# Shaping an antibody against a DUF19 protein

The target is a DUF19 domain-containing protein from Candidatus Atelocyanobacterium thalassa: MILLKHKFNLLKVCIGSLIINLYIIPLNIYTNAQNSWNQYSVCINQLKKFEIEGEDAATACSDALIPKELSKCVSIIGNTTQINGNDSLRACFQVRRPVDLGNCVANIYQIFPSQTYINTNLDINKTNSLTLLDSCRSSLNPKLYSECVIATIKEVENITHIKAMSICLTAENMF

The starting antibody, numbered sequentially along each chain, is: VH: QVQLKQSGPGLVQPSQSLSITCTVSGFSLTDYAVHWVRQSPGKGLEWLGVILWYGSTFYNTPFTSRLSINKDNSKSQVFFKMNSLQSNDTAIYYCARGPFGVFAGLDYWGQGTLVTVSA VL: DILLTQSPVILSVSPGERVSFSCRASQSVRHFLHWYQQRTNGSPRLLIKYTDELADGIPSRFSGSGSGTDFTLSINSVESEDIADYYCQQTNSAPLTFGAGTKLELK

This is the structural model for those sequences.
Amino acid sequence: MILLKHKFNLLKVCIGSLIINLYIIPLNIYTNAQNSWNQYSVCINQLKKFEIEGEDAATACSDALIPKELSKCVSIIGNTTQINGNDSLRACFQVRRPVDLGNCVANIYQIFPSQTYINTNLDINKTNSLTLLDSCRSSLNPKLYSECVIATIKEVENITHIKAMSICLTAENMF
Amino acid sequence: QVQLKQSGPGLVQPSQSLSITCTVSGFSLTDYAVHWVRQSPGKGLEWLGVILWYGSTFYNTPFTSRLSINKDNSKSQVFFKMNSLQSNDTAIYYCARGPFGVFAGLDYWGQGTLVTVSA
Amino acid sequence: DILLTQSPVILSVSPGERVSFSCRASQSVRHFLHWYQQRTNGSPRLLIKYTDELADGIPSRFSGSGSGTDFTLSINSVESEDIADYYCQQTNSAPLTFGAGTKLELK
Repeated sequence: MILLKHKFNLLKVCIGSLIINLYIIPLNIYTNAQNSWNQYSVCINQLKKFEIEGEDAATACSDALIPKELSKCVSIIGNTTQINGNDSLRACFQVRRPVDLGNCVANIYQIFPSQTYINTNLDINKTNSLTLLDSCRSSLNPKLYSECVIATIKEVENITHIKAMSICLTAENMF
Repeated sequence: QVQLKQSGPGLVQPSQSLSITCTVSGFSLTDYAVHWVRQSPGKGLEWLGVILWYGSTFYNTPFTSRLSINKDNSKSQVFFKMNSLQSNDTAIYYCARGPFGVFAGLDYWGQGTLVTVSA
Repeated sequence: DILLTQSPVILSVSPGERVSFSCRASQSVRHFLHWYQQRTNGSPRLLIKYTDELADGIPSRFSGSGSGTDFTLSINSVESEDIADYYCQQTNSAPLTFGAGTKLELK
């Protein structure tokens, strides 16, 4: 006999005598939480939001160390930039701490001159996106790297974001 | 607990300036953007501009010549100033927080400041 | 500027009914579409971010769906506290723009 703390219709299971409790069945009051219970379903569904095909999402999530961190990395980038989902996935998969990569990319992207808030004809092209992804991926400490880039642009007059990124990555190699 | 509290005058004479201070708590202005949005019967909700966490500002085009947004990170205050008010600037003015920078929805809003421009 | 067209202007429903709000964009906003609730005399309250993600503290009876140019906010069982105006907003392109709103009222 299994003693249960809460209802079987979500995460709760109930008790009694030798009869297992009746599976109180799958009450159709299972809410939206059923997909969030399976880490692979959460990962795949999050990736598909960013135009990643389902088979590619399933492969990436099944091979990830922590599927939820992989999809969170892609979500951070996809919600804060215009970078392609497949490029983001590729970068997020190649690092041990995907969320740190995602935050690095998001923070630096905001200082690029061609964001949504800038009413210009400039597009972020694939080369700039790949350079940003690669710089954050190559950094030994993406959080400190992004802080360095931002401080350099703030404090050094007339420096470009690309040059600030180069300086900060070079400085990491001196420690 | 995240809060945005607004202060400033409610009645403004034509051609004068409007100043509203948005005092924030529960988060740092060095981590979040603050947007300004107004609401009027004629135009509904209208985005006015934003100050980003690193201090850059962007204004909606009709307001670029008369709108200024500044902040003081150490005082947790954002300052909204709009010059040359006309009667059609009568609206409720809001400050609102934007997480994750440039593309985020506005997750916390000030209480609003009703601004009436006398005819 | 990206125009967001909300329909209908007014929704009249009974408590417990399912209701859906439509928002259509004049061009693709991808997943950068957010939904707000505004009760009488209140400030806007973020309900749904990025098309389908519930904001913190929002009841699960709210859901969002769509992509590109066509978006839907749904309430699966309307409660009296849901009486409010509902707005969509896009953040894909500056200037950021809002729909004109849909009023939800009880019969």

All structures and binding effects here are computed, and only experiments could confirm them.

## Round 1

What happens with heavy-chain tyrosine in place of Val50 (CDR-H2), glycine in place of Pro99 and tyrosine in place of Phe103 (both CDR-H3)? The combination is predicted to be advantageous and becomes the current lead.

Tyr103 loses the target's Tyr109 but stays against Thr80, Thr81 and Gln82, hydrogen bonding to the last. Its hydroxyl may suit this polar stretch. Tyr50 meets target Tyr117 as valine did, and position 99 makes no lasting contact either way.

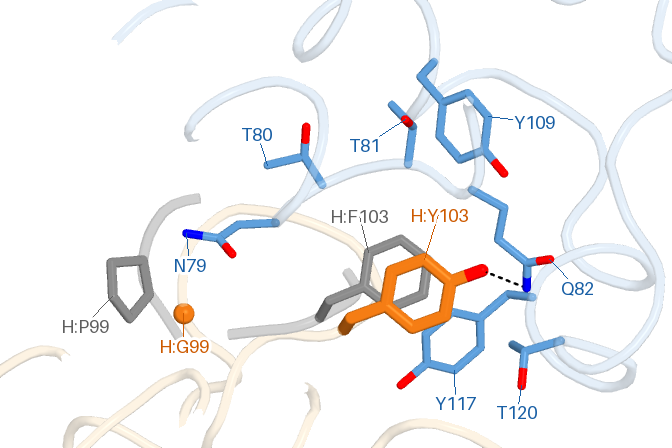
Heavy-chain tyrosine in place of Phe103 and glycine in place of Pro99, with old side chains gray, new ones orange and target residues, including Thr80 and Gln82, blue. Each close-up shows one of several predicted models, with close polar atoms joined by dashes; the discussion ignores those that don't recur across predictions.

## Round 2

How does the lead respond to heavy-chain tryptophan in place of Leu52 (CDR-H2) and proline in place of Val102, plus light-chain glutamate in place of Ser93 (CDR-L3)? This variant scores below it.

Trp52 gains a hold on target Gln110, while Glu93 only grazes Tyr117. Pro102 reaches Thr80 but lacks valine's backbone hydrogen bond to Tyr117. The antibody shifts, and heavy-chain Tyr103 loses Thr80, Thr81 and its bond to Gln82, possibly outweighing the gains.

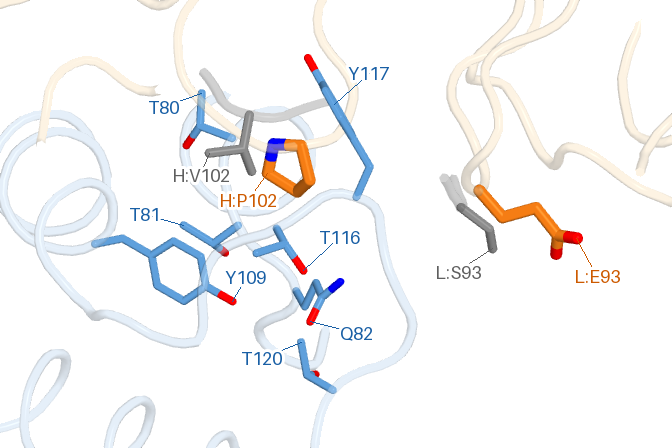
Heavy-chain proline in place of Val102 and light-chain glutamate in place of Ser93, with target Thr80 and Tyr117.

## Round 3

What about heavy-chain leucine in place of Asp31 (CDR-H1) with light-chain threonine in place of His31 (CDR-L1)? The pair is predicted to be severely damaging, leaving no reliable bound structure.

Asp31 has no stable contact in the lead. His31, however, rests against target Lys49 and Phe50 while hydrogen bonding to Asn79 and the Gly78 backbone. Threonine is probably too short for both jobs.

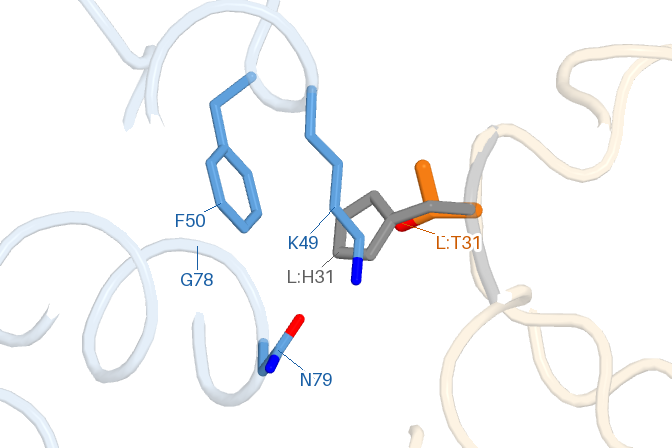
Light-chain threonine in place of His31, overlaid on the lead's pose beside target Lys49, Phe50, Gly78 and Asn79.

## Round 4

And light-chain tryptophan in place of His31, with heavy-chain glutamine in place of Tyr54 (CDR-H2)? The result scores far below the lead, and its placement is uncertain.

Tyr54 only skims the target around Gln110, so suspicion falls on position 31. Tryptophan keeps a ring but is bulkier, and cannot accept a hydrogen bond as histidine can.

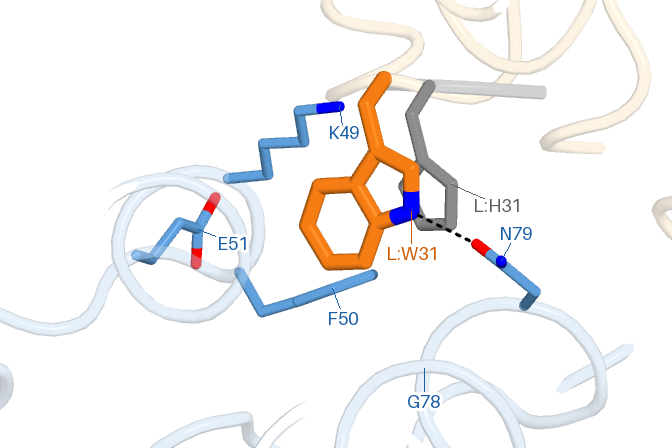
Light-chain tryptophan in place of His31, with target Lys49, Phe50, Gly78 and Asn79.

## Round 5

What follows from heavy-chain valine in place of Tyr50 and tyrosine in place of Phe58 (CDR-H2), with light-chain tyrosine in place of Asn92 (CDR-L3)? These replacements score above the current lead and are carried forward.

Restored Val50 still meets target Tyr117. Tyr58 adds that ring to its Ile118 contact, and heavy-chain framework Trp47 regains it, suggesting that valine leaves its neighbors room. Tyr92 merely brushes Gln82, while light-chain Arg30 gains a salt bridge to target Glu51.

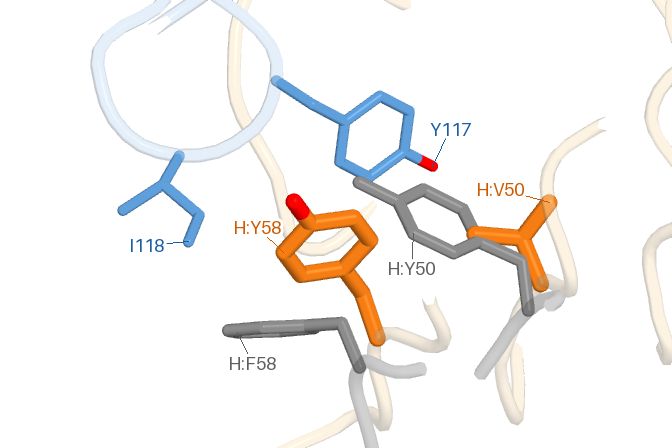
Heavy-chain tyrosine in place of Phe58 and valine in place of Tyr50, with target Tyr117 and Ile118.

## Round 6

How does the light chain fare with proline in place of Arg30 (CDR-L1) and asparagine in place of Asp52 (CDR-L2)? The change is predicted to be damaging.

Proline gives up arginine's salt bridge to target Glu51 and hydrogen bond to Gln82. Asparagine resembles aspartate in shape but is neutral, and the salt bridge to Lys49 fades to a faint touch. Either lost charge could matter.

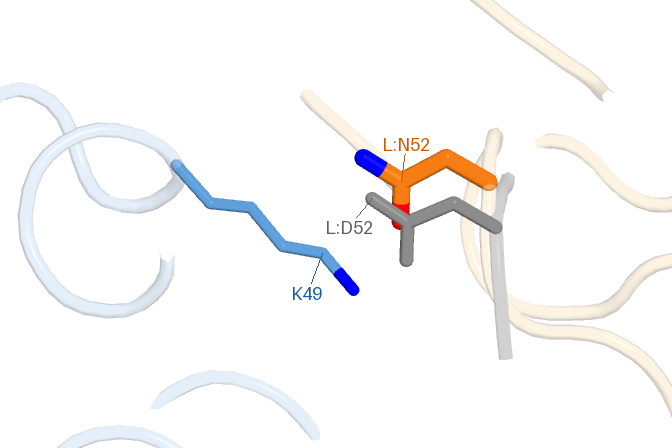
Light-chain asparagine in place of Asp52, beside target Lys49.

## Round 7

What if CDR-H3 carries heavy-chain isoleucine in place of Phe100 and histidine in place of Gly101? The design scores far below the lead.

Phe100 lies across target Thr80, Ala106, Asn107 and Gln110, whereas isoleucine hardly reaches Gln110. His101 picks up Thr80 and Gln110, but heavy-chain Trp47 and Val50 lose Tyr117. A broad ring seems to cover this helical surface better than a branched side chain.

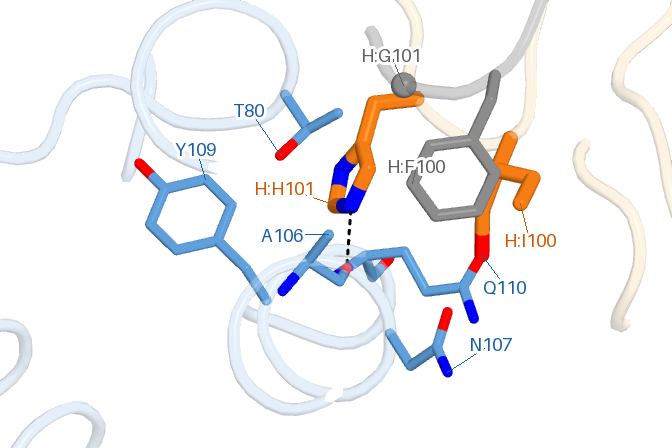
Heavy-chain isoleucine in place of Phe100 and histidine in place of Gly101, with target Thr80, Ala106, Asn107 and Gln110.

## Round 8

Now consider heavy-chain serine in place of Phe100 and tyrosine in place of Gly101, with light-chain asparagine in place of Ser93: how do they compare? They score below the lead.

Ser100 nearly loses touch, but Tyr101 takes over target Thr80, Ala106 and Gln110 and hydrogen bonds to Asn107. Position 93 stays marginal. The neighboring ring may partly substitute for Phe100, which would explain a smaller setback than in round 7.

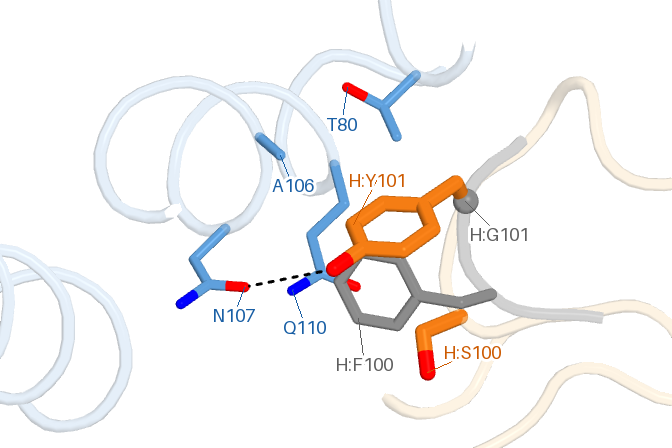
Heavy-chain serine in place of Phe100 and tyrosine in place of Gly101, with the earlier binder overlaid on the new pose near target Thr80 and Asn107.

## Round 9

What comes of heavy-chain isoleucine in place of Val102, with light-chain alanine in place of Asp52 and glutamate in place of Tyr92? The trio is predicted to be highly damaging, with no dependable binding arrangement.

In the lead, Val102 touches target Tyr117 and Tyr92 skims Gln82. Alanine cannot keep Asp52's salt bridge to Lys49, a plausible cause, though the other replacements may contribute.

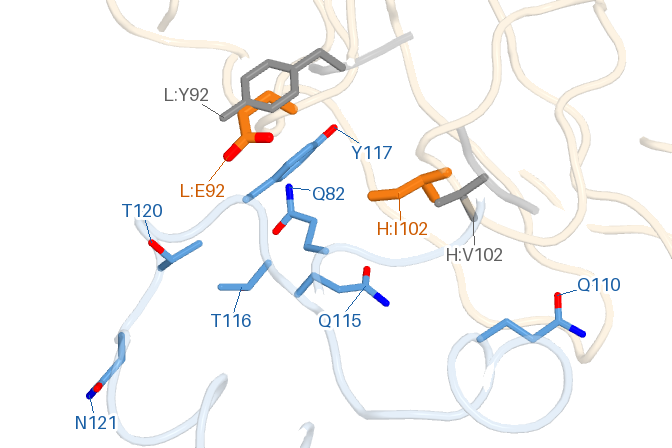
Light-chain glutamate in place of Tyr92 and heavy-chain isoleucine in place of Val102, with target Gln82 and Tyr117.

## Round 10

What is the effect of heavy-chain lysine in place of Tyr58 and leucine in place of Phe100, plus light-chain tyrosine in place of Phe32 (CDR-L1)? The variant scores far below the lead and cannot be placed with confidence.

Lysine brings charge where a ring lay against target Tyr117 and Ile118, leucine removes the ring over Ala106, and tyrosine adds a hydroxyl near Asn79. Their individual costs are unknown.

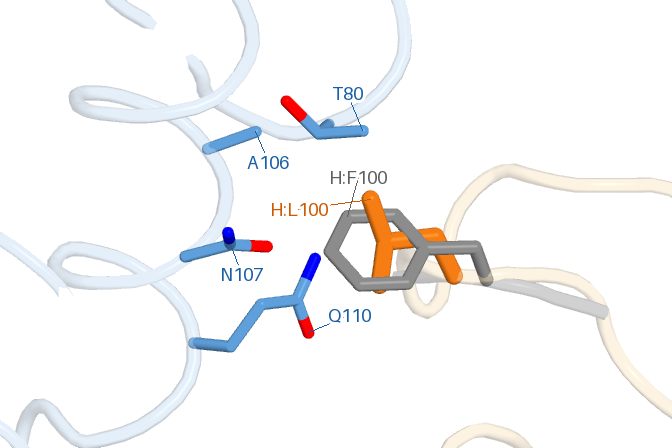
Heavy-chain leucine in place of Phe100, with target Thr80, Ala106, Asn107 and Gln110.

## Round 11

Where do light-chain tryptophan in place of Phe32, tryptophan in place of Tyr50 (CDR-L2) and methionine in place of Tyr92 leave the design? It scores far below the lead.

The original rings at 32 and 50 flank target Asn79. Both tryptophans hydrogen bond to its backbone, and Met92 remains peripheral. However, position 50 loses its backbone bond to Lys49, and heavy-chain Trp47 and Val50 lose Tyr117. Extra bulk here may disturb packing elsewhere.

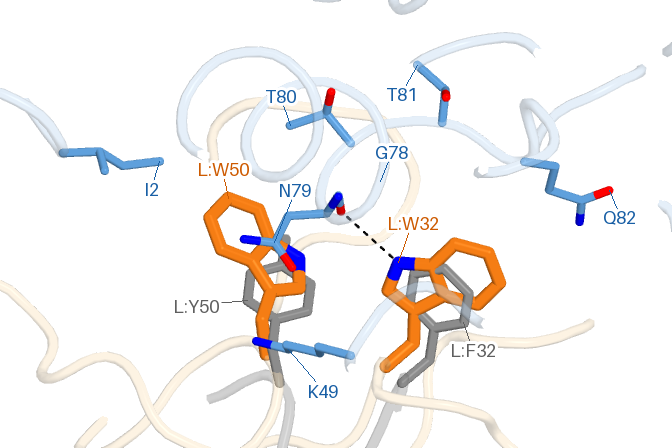
Light-chain tryptophans in place of Phe32 and Tyr50, with target Lys49, Asn79, Thr81 and Gln82.

## Round 12

What of heavy-chain leucine in place of Phe100, with light-chain aspartate in place of His31 and tyrosine in place of Asp52? The set is predicted to be severely damaging, and no trustworthy complex emerges.

It removes the ring over target Ala106, the histidine linking Phe50 to Asn79, and a charged partner for Lys49. Any of these could be responsible.

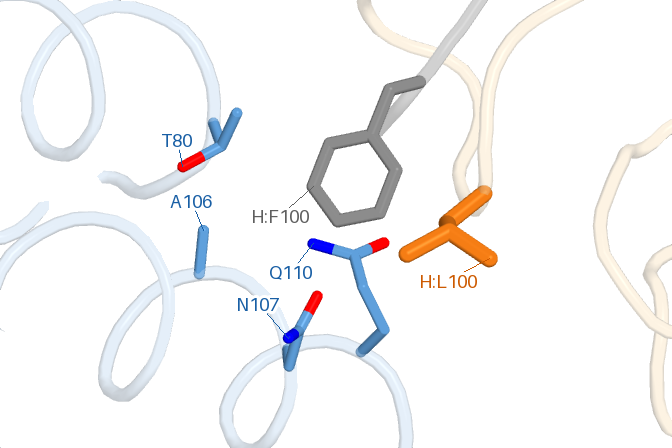
Heavy-chain leucine in place of Phe100, overlaid on the lead's pose near target Thr80, Ala106, Asn107 and Gln110.

## Round 13

How do light-chain lysine in place of Phe32 and threonine in place of Tyr50 perform? They score far below the lead.

Lys32 stops packing against target Asn79 and hydrogen bonds to the Gly78 and Thr81 backbones. Thr50 keeps tyrosine's contacts and adds bonds to Lys49 and Asn79, while light-chain His31 loses its bond to Asn79. Polar groups pay to shed water, so new hydrogen bonds may not compensate for lost rings.

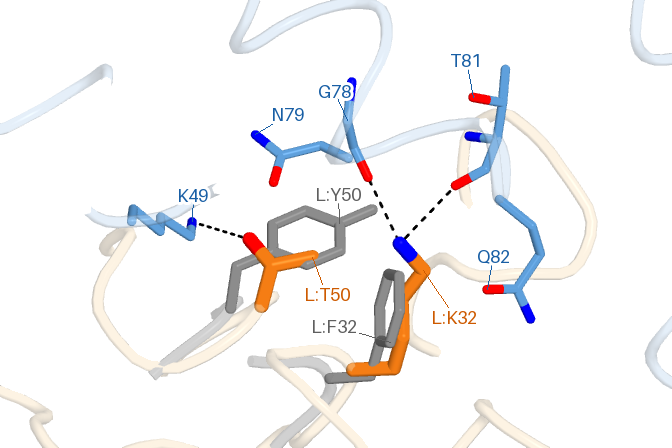
Light-chain lysine in place of Phe32 and threonine in place of Tyr50, with target Lys49, Gly78, Asn79 and Thr81.

## Round 14

What happens with heavy-chain leucine in place of Tyr54 and proline in place of Val102? The pair is predicted to be advantageous and takes the lead.

Leu54 trades a glancing touch on target Gln110 for hydrophobic packing against Ile153. Pro102 leaves Tyr117 for Thr80 and Tyr109, while heavy-chain Leu52 picks up Tyr117. The lead's contacts with Ile118 and Glu51 disappear. Proline also appeared in round 2, so its value may depend on its companions.

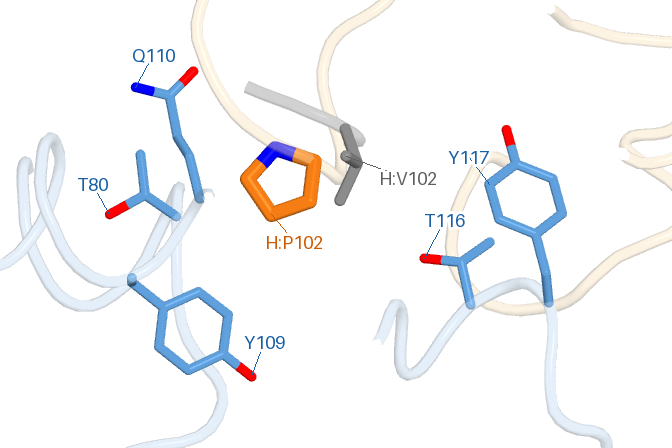
Heavy-chain proline in place of Val102, with target Thr80, Tyr109 and Tyr117.

## What the predictions favor

Round 14 gives the best design, which scores far above the start and has a confidently modelled interface. It carries heavy-chain Leu54, Tyr58, Gly99, Pro102 and Tyr103, plus light-chain Tyr92.

Its sequence is: VH: QVQLKQSGPGLVQPSQSLSITCTVSGFSLTDYAVHWVRQSPGKGLEWLGVILWLGSTYYNTPFTSRLSINKDNSKSQVFFKMNSLQSNDTAIYYCARGGFGPYAGLDYWGQGTLVTVSA VL: DILLTQSPVILSVSPGERVSFSCRASQSVRHFLHWYQQRTNGSPRLLIKYTDELADGIPSRFSGSGSGTDFTLSINSVESEDIADYYCQQTYSAPLTFGAGTKLELK

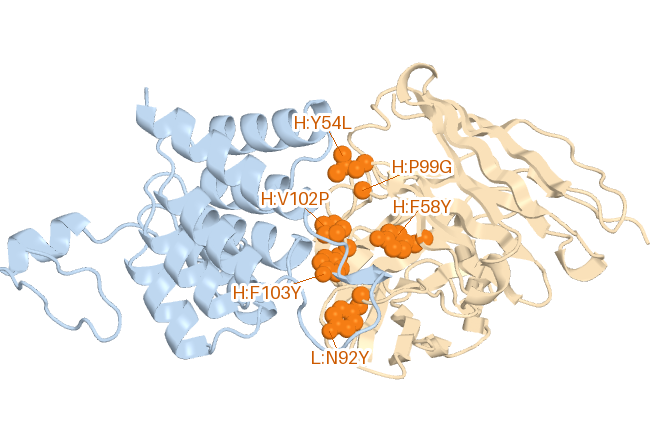
The final complex, with the target pale blue, the binder pale orange and side chains that differ from the start as orange spheres.

Replacements always came in groups, so these preferences are inferences. In the heavy chain, the predictions favor an aromatic ring at 100 over target Ala106 and Asn107, compact Pro102 against Tyr109, and a hydrogen-bonding ring at 103 beside Gln82. Hydrophobic and aromatic side chains at 47, 50, 52 and 58 surround target Tyr117. Trp53 and Leu54 cover the target's Ile111, Ile150 and Ile153, and Asp31 pairs with its Lys154.

In the light chain, they favor His31 for both packing and hydrogen bonding, Phe32 and Tyr50 around target Asn79, and acidic Asp52 and Glu53 facing Lys49.

The predictions argue against removing the ring at heavy-chain 100, replacing light-chain His31, neutralizing light-chain Asp52, or exchanging the rings around target Asn79 for bulkier or polar side chains, even when these add hydrogen bonds.